The target was UDP-glucose 4-epimerase from Paraburkholderia, or possibly one domain of it, and the binder was a 72-residue minibinder. The site combined a strand near the target's N-terminus with the largely nonpolar face of a helix.

Target sequence: MTLKGTVDSDTWIVEAVTSPAPQGGFSCHIAIRQRAPEQAVCHAFDHHRTFVTETAAMLDGLREGMLWIDLMNRHAFHVQR

Starting binder: SNNYRELLTRNSPNEASAIVVMTLGGEPVYYRVTFVYDEDDDVEEVTMRLVDEDDVNLSDVVPFEDVDFLAQ

Folding the sequences together gives this model.
Amino acid sequence: MTLKGTVDSDTWIVEAVTSPAPQGGFSCHIAIRQRAPEQAVCHAFDHHRTFVTETAAMLDGLREGMLWIDLMNRHAFHVQR
Amino acid sequence: SNNYRELLTRNSPNEASAIVVMTLGGEPVYYRVTFVYDEDDDVEEVTMRLVDEDDVNLSDVVPFEDVDFLAQ
Repeated sequence: MTLKGTVDSDTWIVEAVTSPAPQGGFSCHIAIRQRAPEQAVCHAFDHHRTFVTETAAMLDGLREGMLWIDLMNRHAFHVQR
Repeated sequence: SNNYRELLTRNSPNEASAIVVMTLGGEPVYYRVTFVYDEDDDVEEVTMRLVDEDDVNLSDVVPFEDVDFLAQ
């Protein structure tokens, strides 16, 4: 069974899907894409931890995606040209 | 432990939501977390949507660290 999750904001979309981890428990794969015209995936990763439940994996995966977005927003201000 | 079930609003037989706060960049950010359930009452989808702080009743907010209790 897989759990699907999303975070939708003005600029970014976080999409996440859980799966059974090879070592036991559940892992989460996170993809972050920009809402802009191309909507290409800008960053994708697997959560570094596994969890006992799919819901825990999903929620922490979405949190990690939101942390990435926060870093990107701060970086975007520093890269003003 | 906190009784976060009272903070979960049932929107329909298969959907419920709550307001969750997390700290991003040292500032509070608020999301409506929505759980969608299948016919067996298992969660099949989770969505989070940014919410304006002005629309939030702060006494009803769940810390993100405790959100797992909402899904039980």

The structures and outcomes described here were predicted by models, and none was tested in an experiment.

At the start, binder V46 and M48 on strand 4 formed backbone hydrogen bonds with target K4, T6 and D8. V46 also lay against target L3 and M58, and M48 against V7, L62 and M66. Binder M22, L24, G25 and Y31 gathered around target R63 to D70, while binder helix 2 followed the target helix from T55 to R63. Each mutant was made from, and compared with, the best design so far, called the template.

## Mutant 1: M22F

M22F was predicted to be tolerated, and the template was kept. On binder strand 2, phenylalanine met target R63 and M66 just as methionine had. Nearby, binder L24 lost target M66 and G25 lost its backbone hydrogen bond to D70, with no evident net cost.

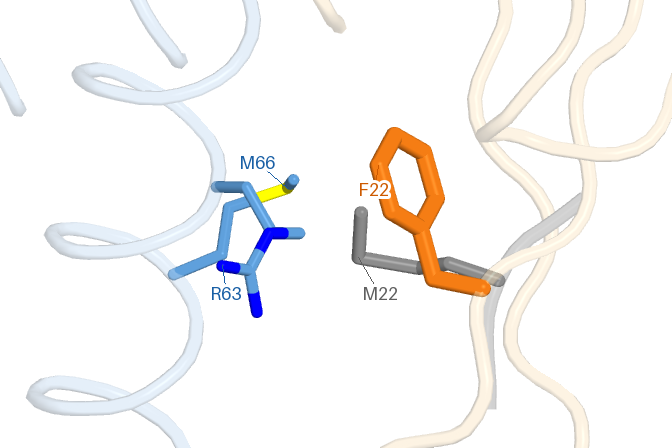
M22F beside target R63 and M66, with the old side chain gray, the new one orange and target residues blue. These views use one predicted model apiece and draw its polar contacts as dashes; the text goes by what most predictions agree on, which may be fewer bonds.

## Mutant 2: M48R

M48R ranked far lower and was discarded. Methionine on strand 4 had rested among target V7, L62 and M66, whereas the mutant could not be placed reliably. Burying a charge among nonpolar side chains is costly, which probably contributed.

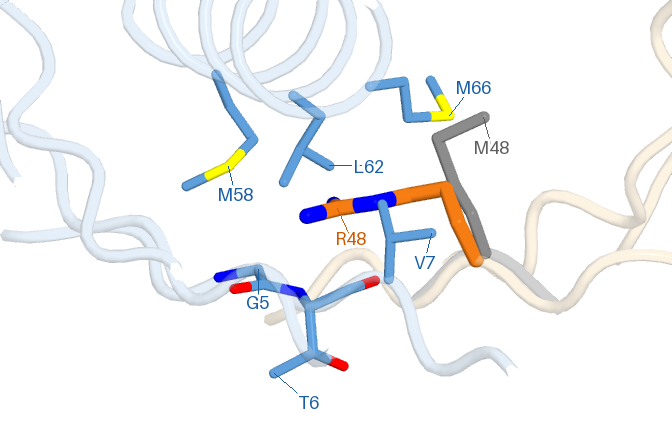
M48R laid onto the template's pose, near target V7, M58, L62 and M66.

## Mutant 3: D42G/M48P

D42G/M48P was computed to be highly unfavorable and was dropped. No dependable binding mode emerged. Binder D42, in a loop, had made no lasting target contact, so suspicion fell on position 48: proline lacks both the amide hydrogen used in strand pairing and the reach of methionine. An effect of the flexible glycine could not be excluded.

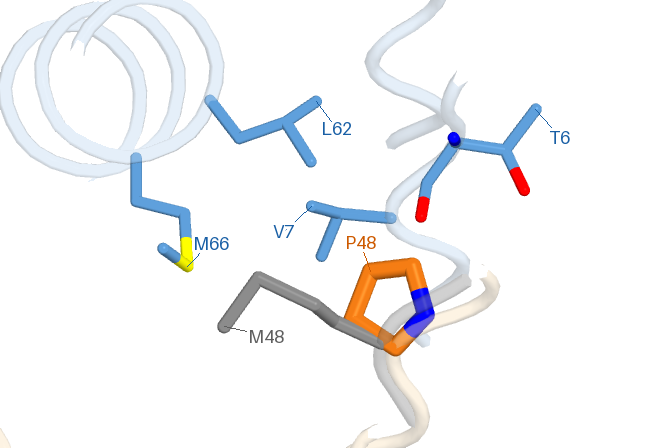
M48P superimposed on the template's pose, with target T6, V7, L62 and M66.

## Mutant 4: M48R/D68E

M48R/D68E was predicted to be severely damaging and was rejected. Binder D68 on helix 2 had touched target A56, but the mutant's position on the target was uncertain. Since M48R alone had caused a large drop, little could be learned about the longer acid at 68.

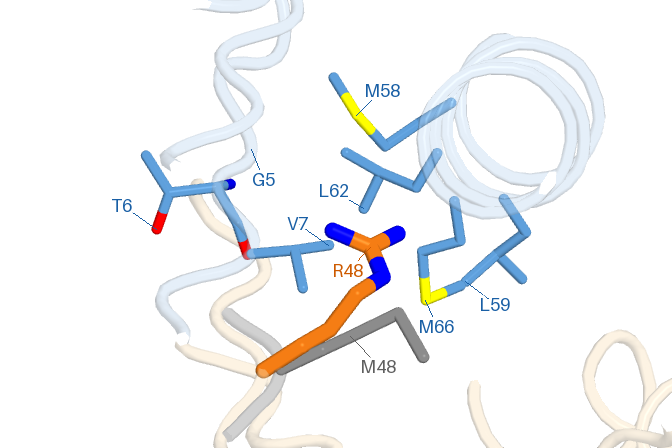
M48R from the double mutant, overlaid on the template's pose near target V7, L59, L62 and M66.

## Mutant 5: E45D

E45D ranked about level with the template, which stayed in place. Glutamate on strand 4 had only grazed target L3 and K4, and aspartate brushed these and G5. Binder L24 lost contact with target M66. Shortening such a marginal side chain apparently mattered little.

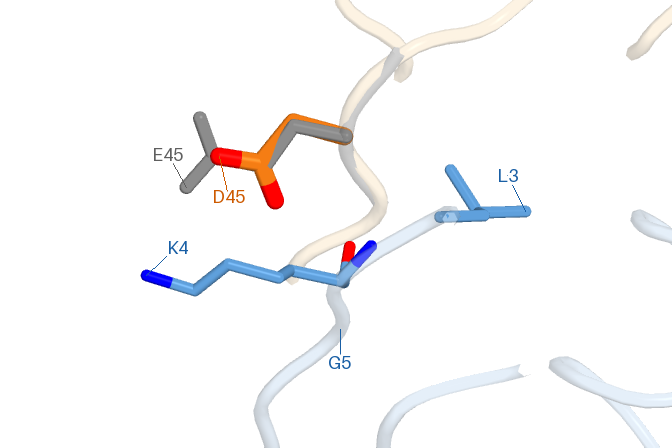
E45D next to target L3, K4 and G5.

## Mutant 6: A71Q

A71Q was computed to be neutral and was not adopted. Alanine on helix 2 had sat against target T55, which the larger, polar glutamine hardly touched. Binder E44 gained backbone pairing with target K4 while L24 lost M66, so small changes may have cancelled.

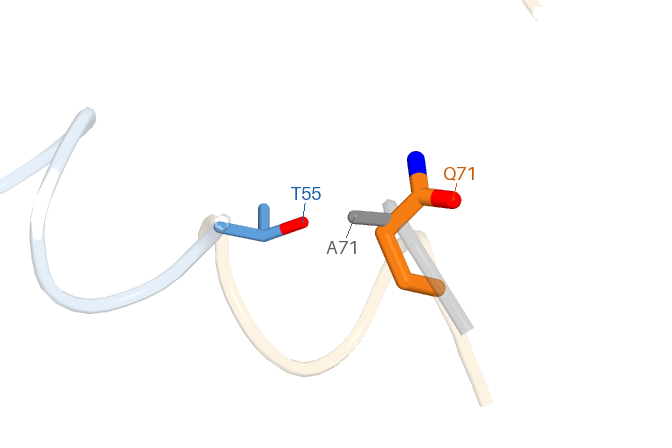
A71Q beside target T55.

## Mutant 7: E44Y

E44Y ranked lower and was set aside. Glutamate on strand 4 had made only glancing contact with target L3 and K4, yet with tyrosine the complex could not be modelled with confidence. Those faint contacts did not explain the decline.

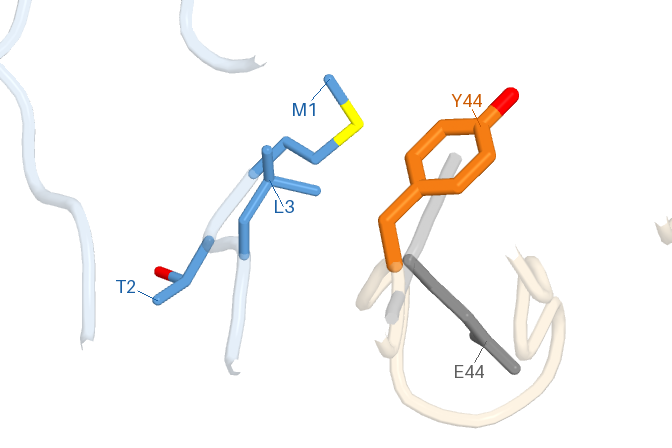
E44Y near target M1, T2 and L3.

## Mutant 8: E45S

The E45S replacement was predicted to be tolerated, leaving the template unchanged. Serine skimmed target L3 and K4 as glutamate had, and binder L24 again lost target M66. Together with E45D, this suggested that position 45 needed neither length nor negative charge.

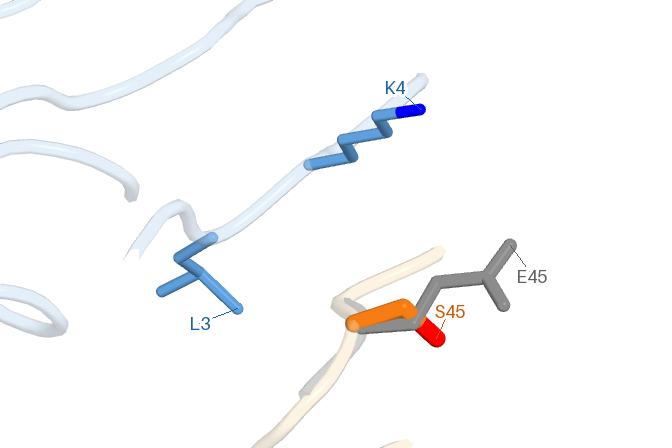
E45S alongside target L3 and K4.

## Mutant 9: M22L/L50Q

M22L/L50Q was computed to be favorable and became the template. Leucine at 22 kept the contacts with target R63 and M66, and glutamine at 50, on strand 4, scarcely reached target D8, like the leucine before it. Binder E44 gained backbone pairing with target K4, while L24 lost M66 and G25 lost its bond to D70.

Leucine is less flexible than methionine, and glutamine suits exposure to water better than leucine. Either might have helped, but the replacements were not tried separately.

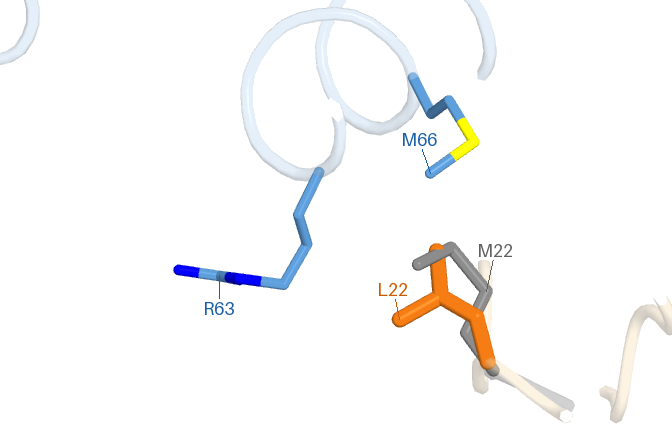
M22L against target R63 and M66.

## Mutant 10: E44M/E45Y

E44M/E45Y ranked below the new template and was not kept. Methionine retained the backbone pairing with target K4, extended it to T2 and lay against M1 and L3. Tyrosine made firmer contact with K4, and binder Y37 and D42 also engaged the target's N-terminus. However, binder V46 lost target L3. Contacts with a chain end, which is often mobile, may have been worth less than the packing that was lost.

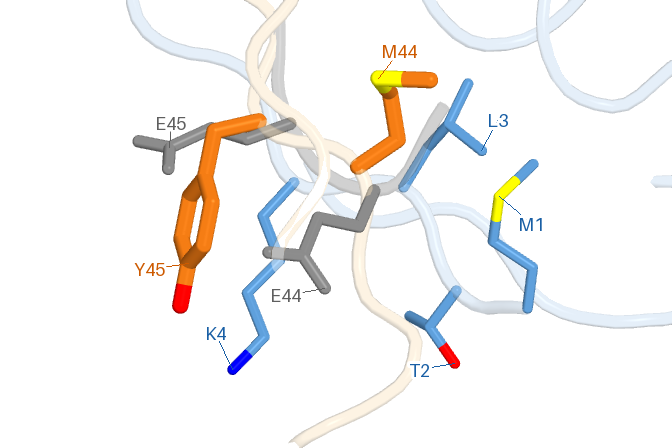
E44M/E45Y along target M1, T2, L3 and K4.

## Mutant 11: Y31L

Y31L was predicted to be advantageous and was carried forward. Tyrosine on strand 3 had contacted target V7 and M66, and leucine kept only M66. Meanwhile, binder L24 regained M66, reached target F77 and formed a backbone hydrogen bond to H78. The smaller aliphatic side chain plausibly let the binder's sheet settle closer to the target helix and the loop beyond it.

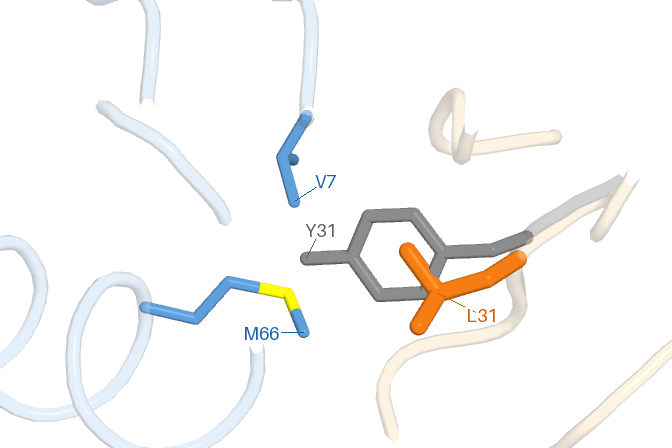
Y31L with target V7 and M66.

## Mutant 12: M48T

M48T was computed to be strongly unfavorable, so methionine stayed. In the template it paired with target T6 and D8 and nestled against V7 and L62, but the mutant had no reliable placement. Threonine generally suits strands, so the likelier problem was a side chain too short and polar for this nonpolar patch.

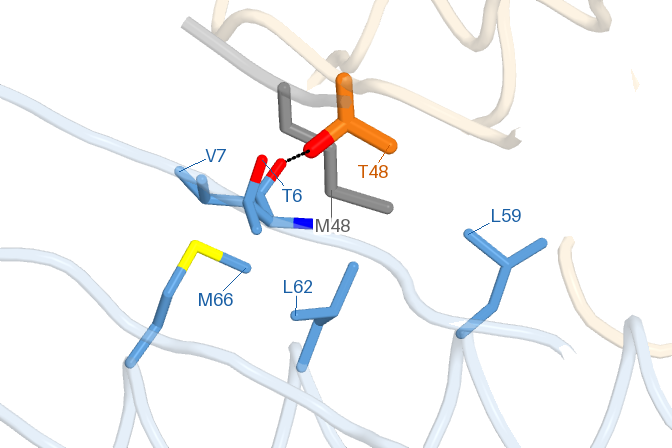
M48T among target T6, V7, L59, L62 and M66.

## Mutant 13: F64Y

F64Y ranked higher and joined the template. On helix 2, tyrosine preserved the ring's contacts with target L59, R63 and M66 and added a hydrogen bond to the backbone of L59. The hydroxyl probably supplied a polar anchor without sacrificing any packing.

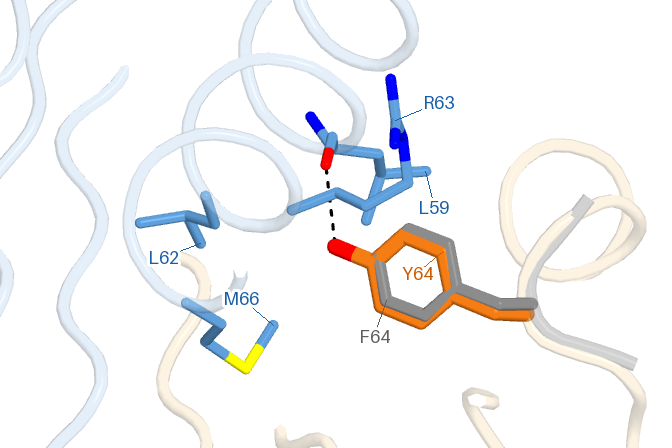
F64Y beside target L59, L62, R63 and M66.

## Mutant 14: T47R

T47R left the ranking essentially unchanged and was not retained. Both side chains made only slight contact with target T6, and binder D68 lost target A56. Side chains alternate along a strand, so position 47 probably pointed away from the face used by V46 and M48, leaving room for arginine.

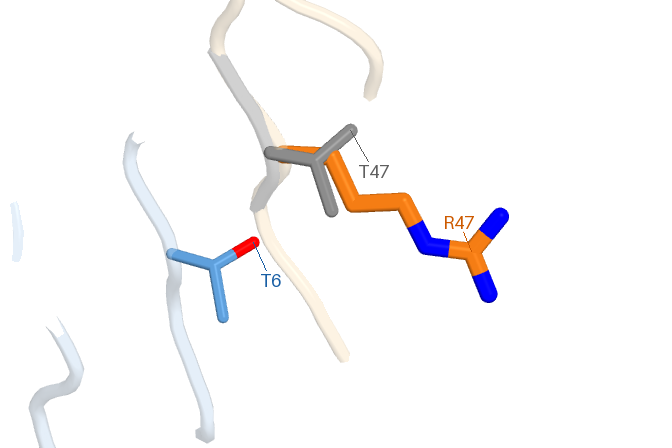
T47R near target T6.

## Mutant 15: L31F

L31F was predicted to be damaging, and leucine remained. Phenylalanine kept target M66 and added F77, while binder M48 gained M66, so the contacts alone did not account for the result. With both tyrosine and phenylalanine ranking below leucine, an aromatic ring seemed too bulky or rigid here.

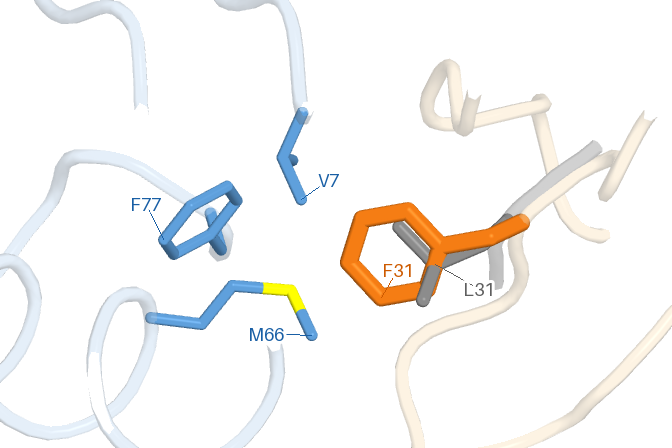
L31F with target V7, M66 and F77.

## Mutant 16: Q50E/Y64F

Q50E/Y64F was computed to be unfavorable and was discarded. In this template, binder Q50 lay against target F77 and hydrogen-bonded to its backbone, whereas glutamate merely grazed D8. Phenylalanine at 64 kept its packing but gave up the bond to target L59. Binder L24 and V29 also lost F77, and L24 its bond to H78.

Y64F undid an earlier gain, and glutamate cannot donate a side-chain hydrogen bond as glutamine does, so both replacements may have contributed.

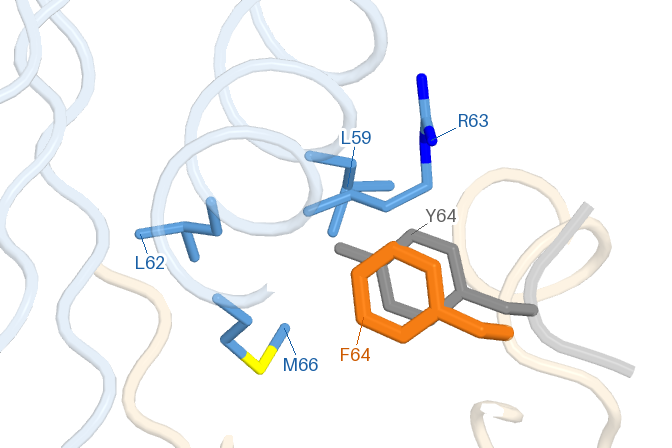
Y64F next to target L59, L62, R63 and M66.

## Mutant 17: L24Y/R49K

L24Y/R49K ranked far below the template and was rejected. Tyrosine on strand 2 still met target M66, L67 and D70 but lost F77 and H78, and binder V29 and Q50 also parted from F77. Lysine on strand 4 lost the salt bridge that arginine had made with target D8. The larger ring may have displaced the target loop, although this mutant alone could not apportion the loss.

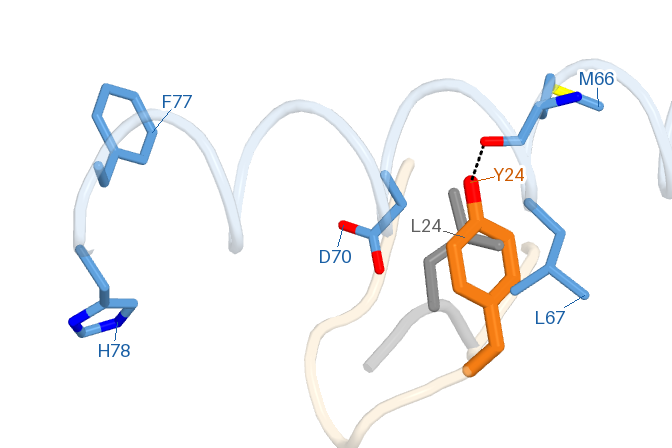
L24Y amid target M66, L67, D70, F77 and H78.

## Mutant 18: V29Y/E44F

V29Y/E44F was predicted to be damaging and was not adopted. On strand 3, tyrosine exchanged valine's contact with target F77 for packing and a hydrogen bond with D70. Phenylalanine at 44 kept the pairing with K4 and, along with binder D42, engaged the target's N-terminus. Binder L24 lost F77 and H78, and Q50 lost its bond to F77. The new contacts apparently did not repay a looser hold on the loop, though neither replacement was isolated.

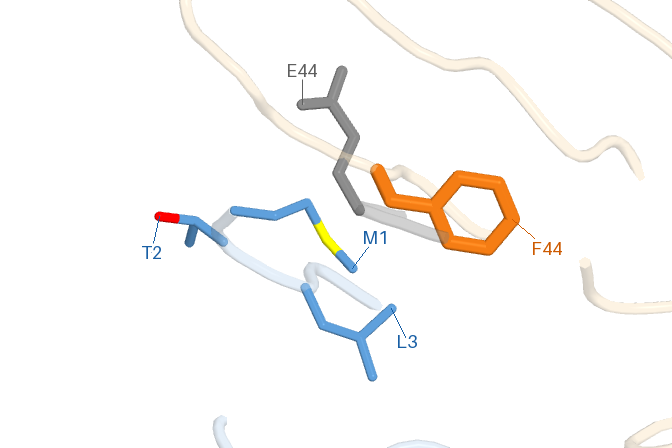
E44F near target M1, T2 and L3.

## Mutant 19: R49K

On its own, R49K was predicted to be tolerated, and the template stood. Lysine gave up the packing and salt bridge with target D8, but also avoided arginine's closeness to the positively charged target R35, so the effects may have offset each other. This pointed to L24Y as the main cause of the large drop in mutant 17.

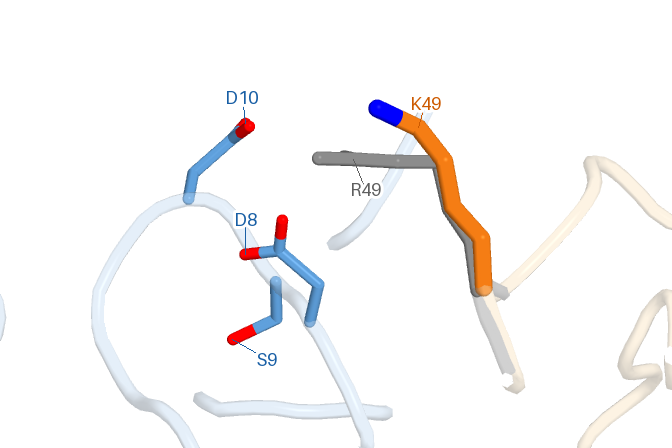
R49K beside target D8, S9 and D10.

## The resulting design

The best design was mutant 13, which carried M22L/Y31L/L50Q/F64Y. It ranked far higher than the starting binder, and its interface was predicted with confidence.

Final binder: SNNYRELLTRNSPNEASAIVVLTLGGEPVYLRVTFVYDEDDDVEEVTMRQVDEDDVNLSDVVPYEDVDFLAQ

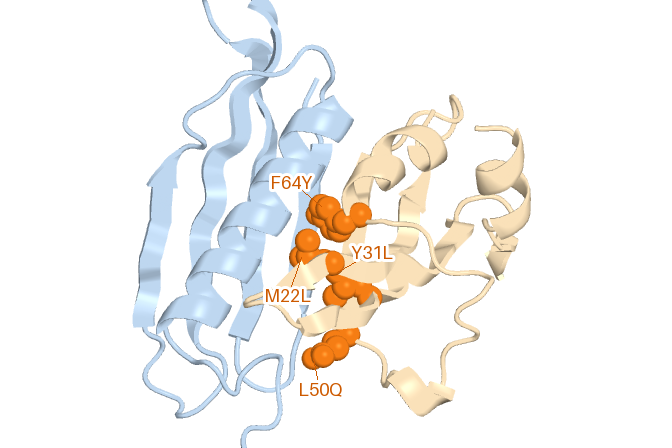
The final complex, with the target pale blue, the binder pale orange and side chains that differ from the start as orange spheres.

The predictions favored a binder that paired strand 4 with the target's N-terminal strand, through the backbones of E44, V46 and M48, and covered the neighboring helix with nonpolar side chains. Position 48 appeared to need a long, nonpolar residue against target V7 and L62, as every mutant with arginine, proline or threonine there ranked far lower. On helix 2, tyrosine was preferred at 64 for combining ring packing with a hydrogen bond to target L59, while V67, D68 and A71 covered the surface toward T55.

Around target M66 and the loop bearing F77 and H78, the predictions favored moderately sized aliphatic residues at binder positions 24, 29 and 31, with glutamine as a likely hydrogen-bond donor at 50. The evidence for 29 and 50 came only from double mutants. Position 22 accepted several nonpolar side chains, and 45, 47, 49 and 71 tolerated the single replacements tried.

The changes to avoid were losing methionine at 48, placing aromatic rings at 24 or 31, and putting large hydrophobic residues at 44. Mutants with added contacts at the target's extreme N-terminus ranked lower, as did those that loosened the modelled hold on F77 and H78.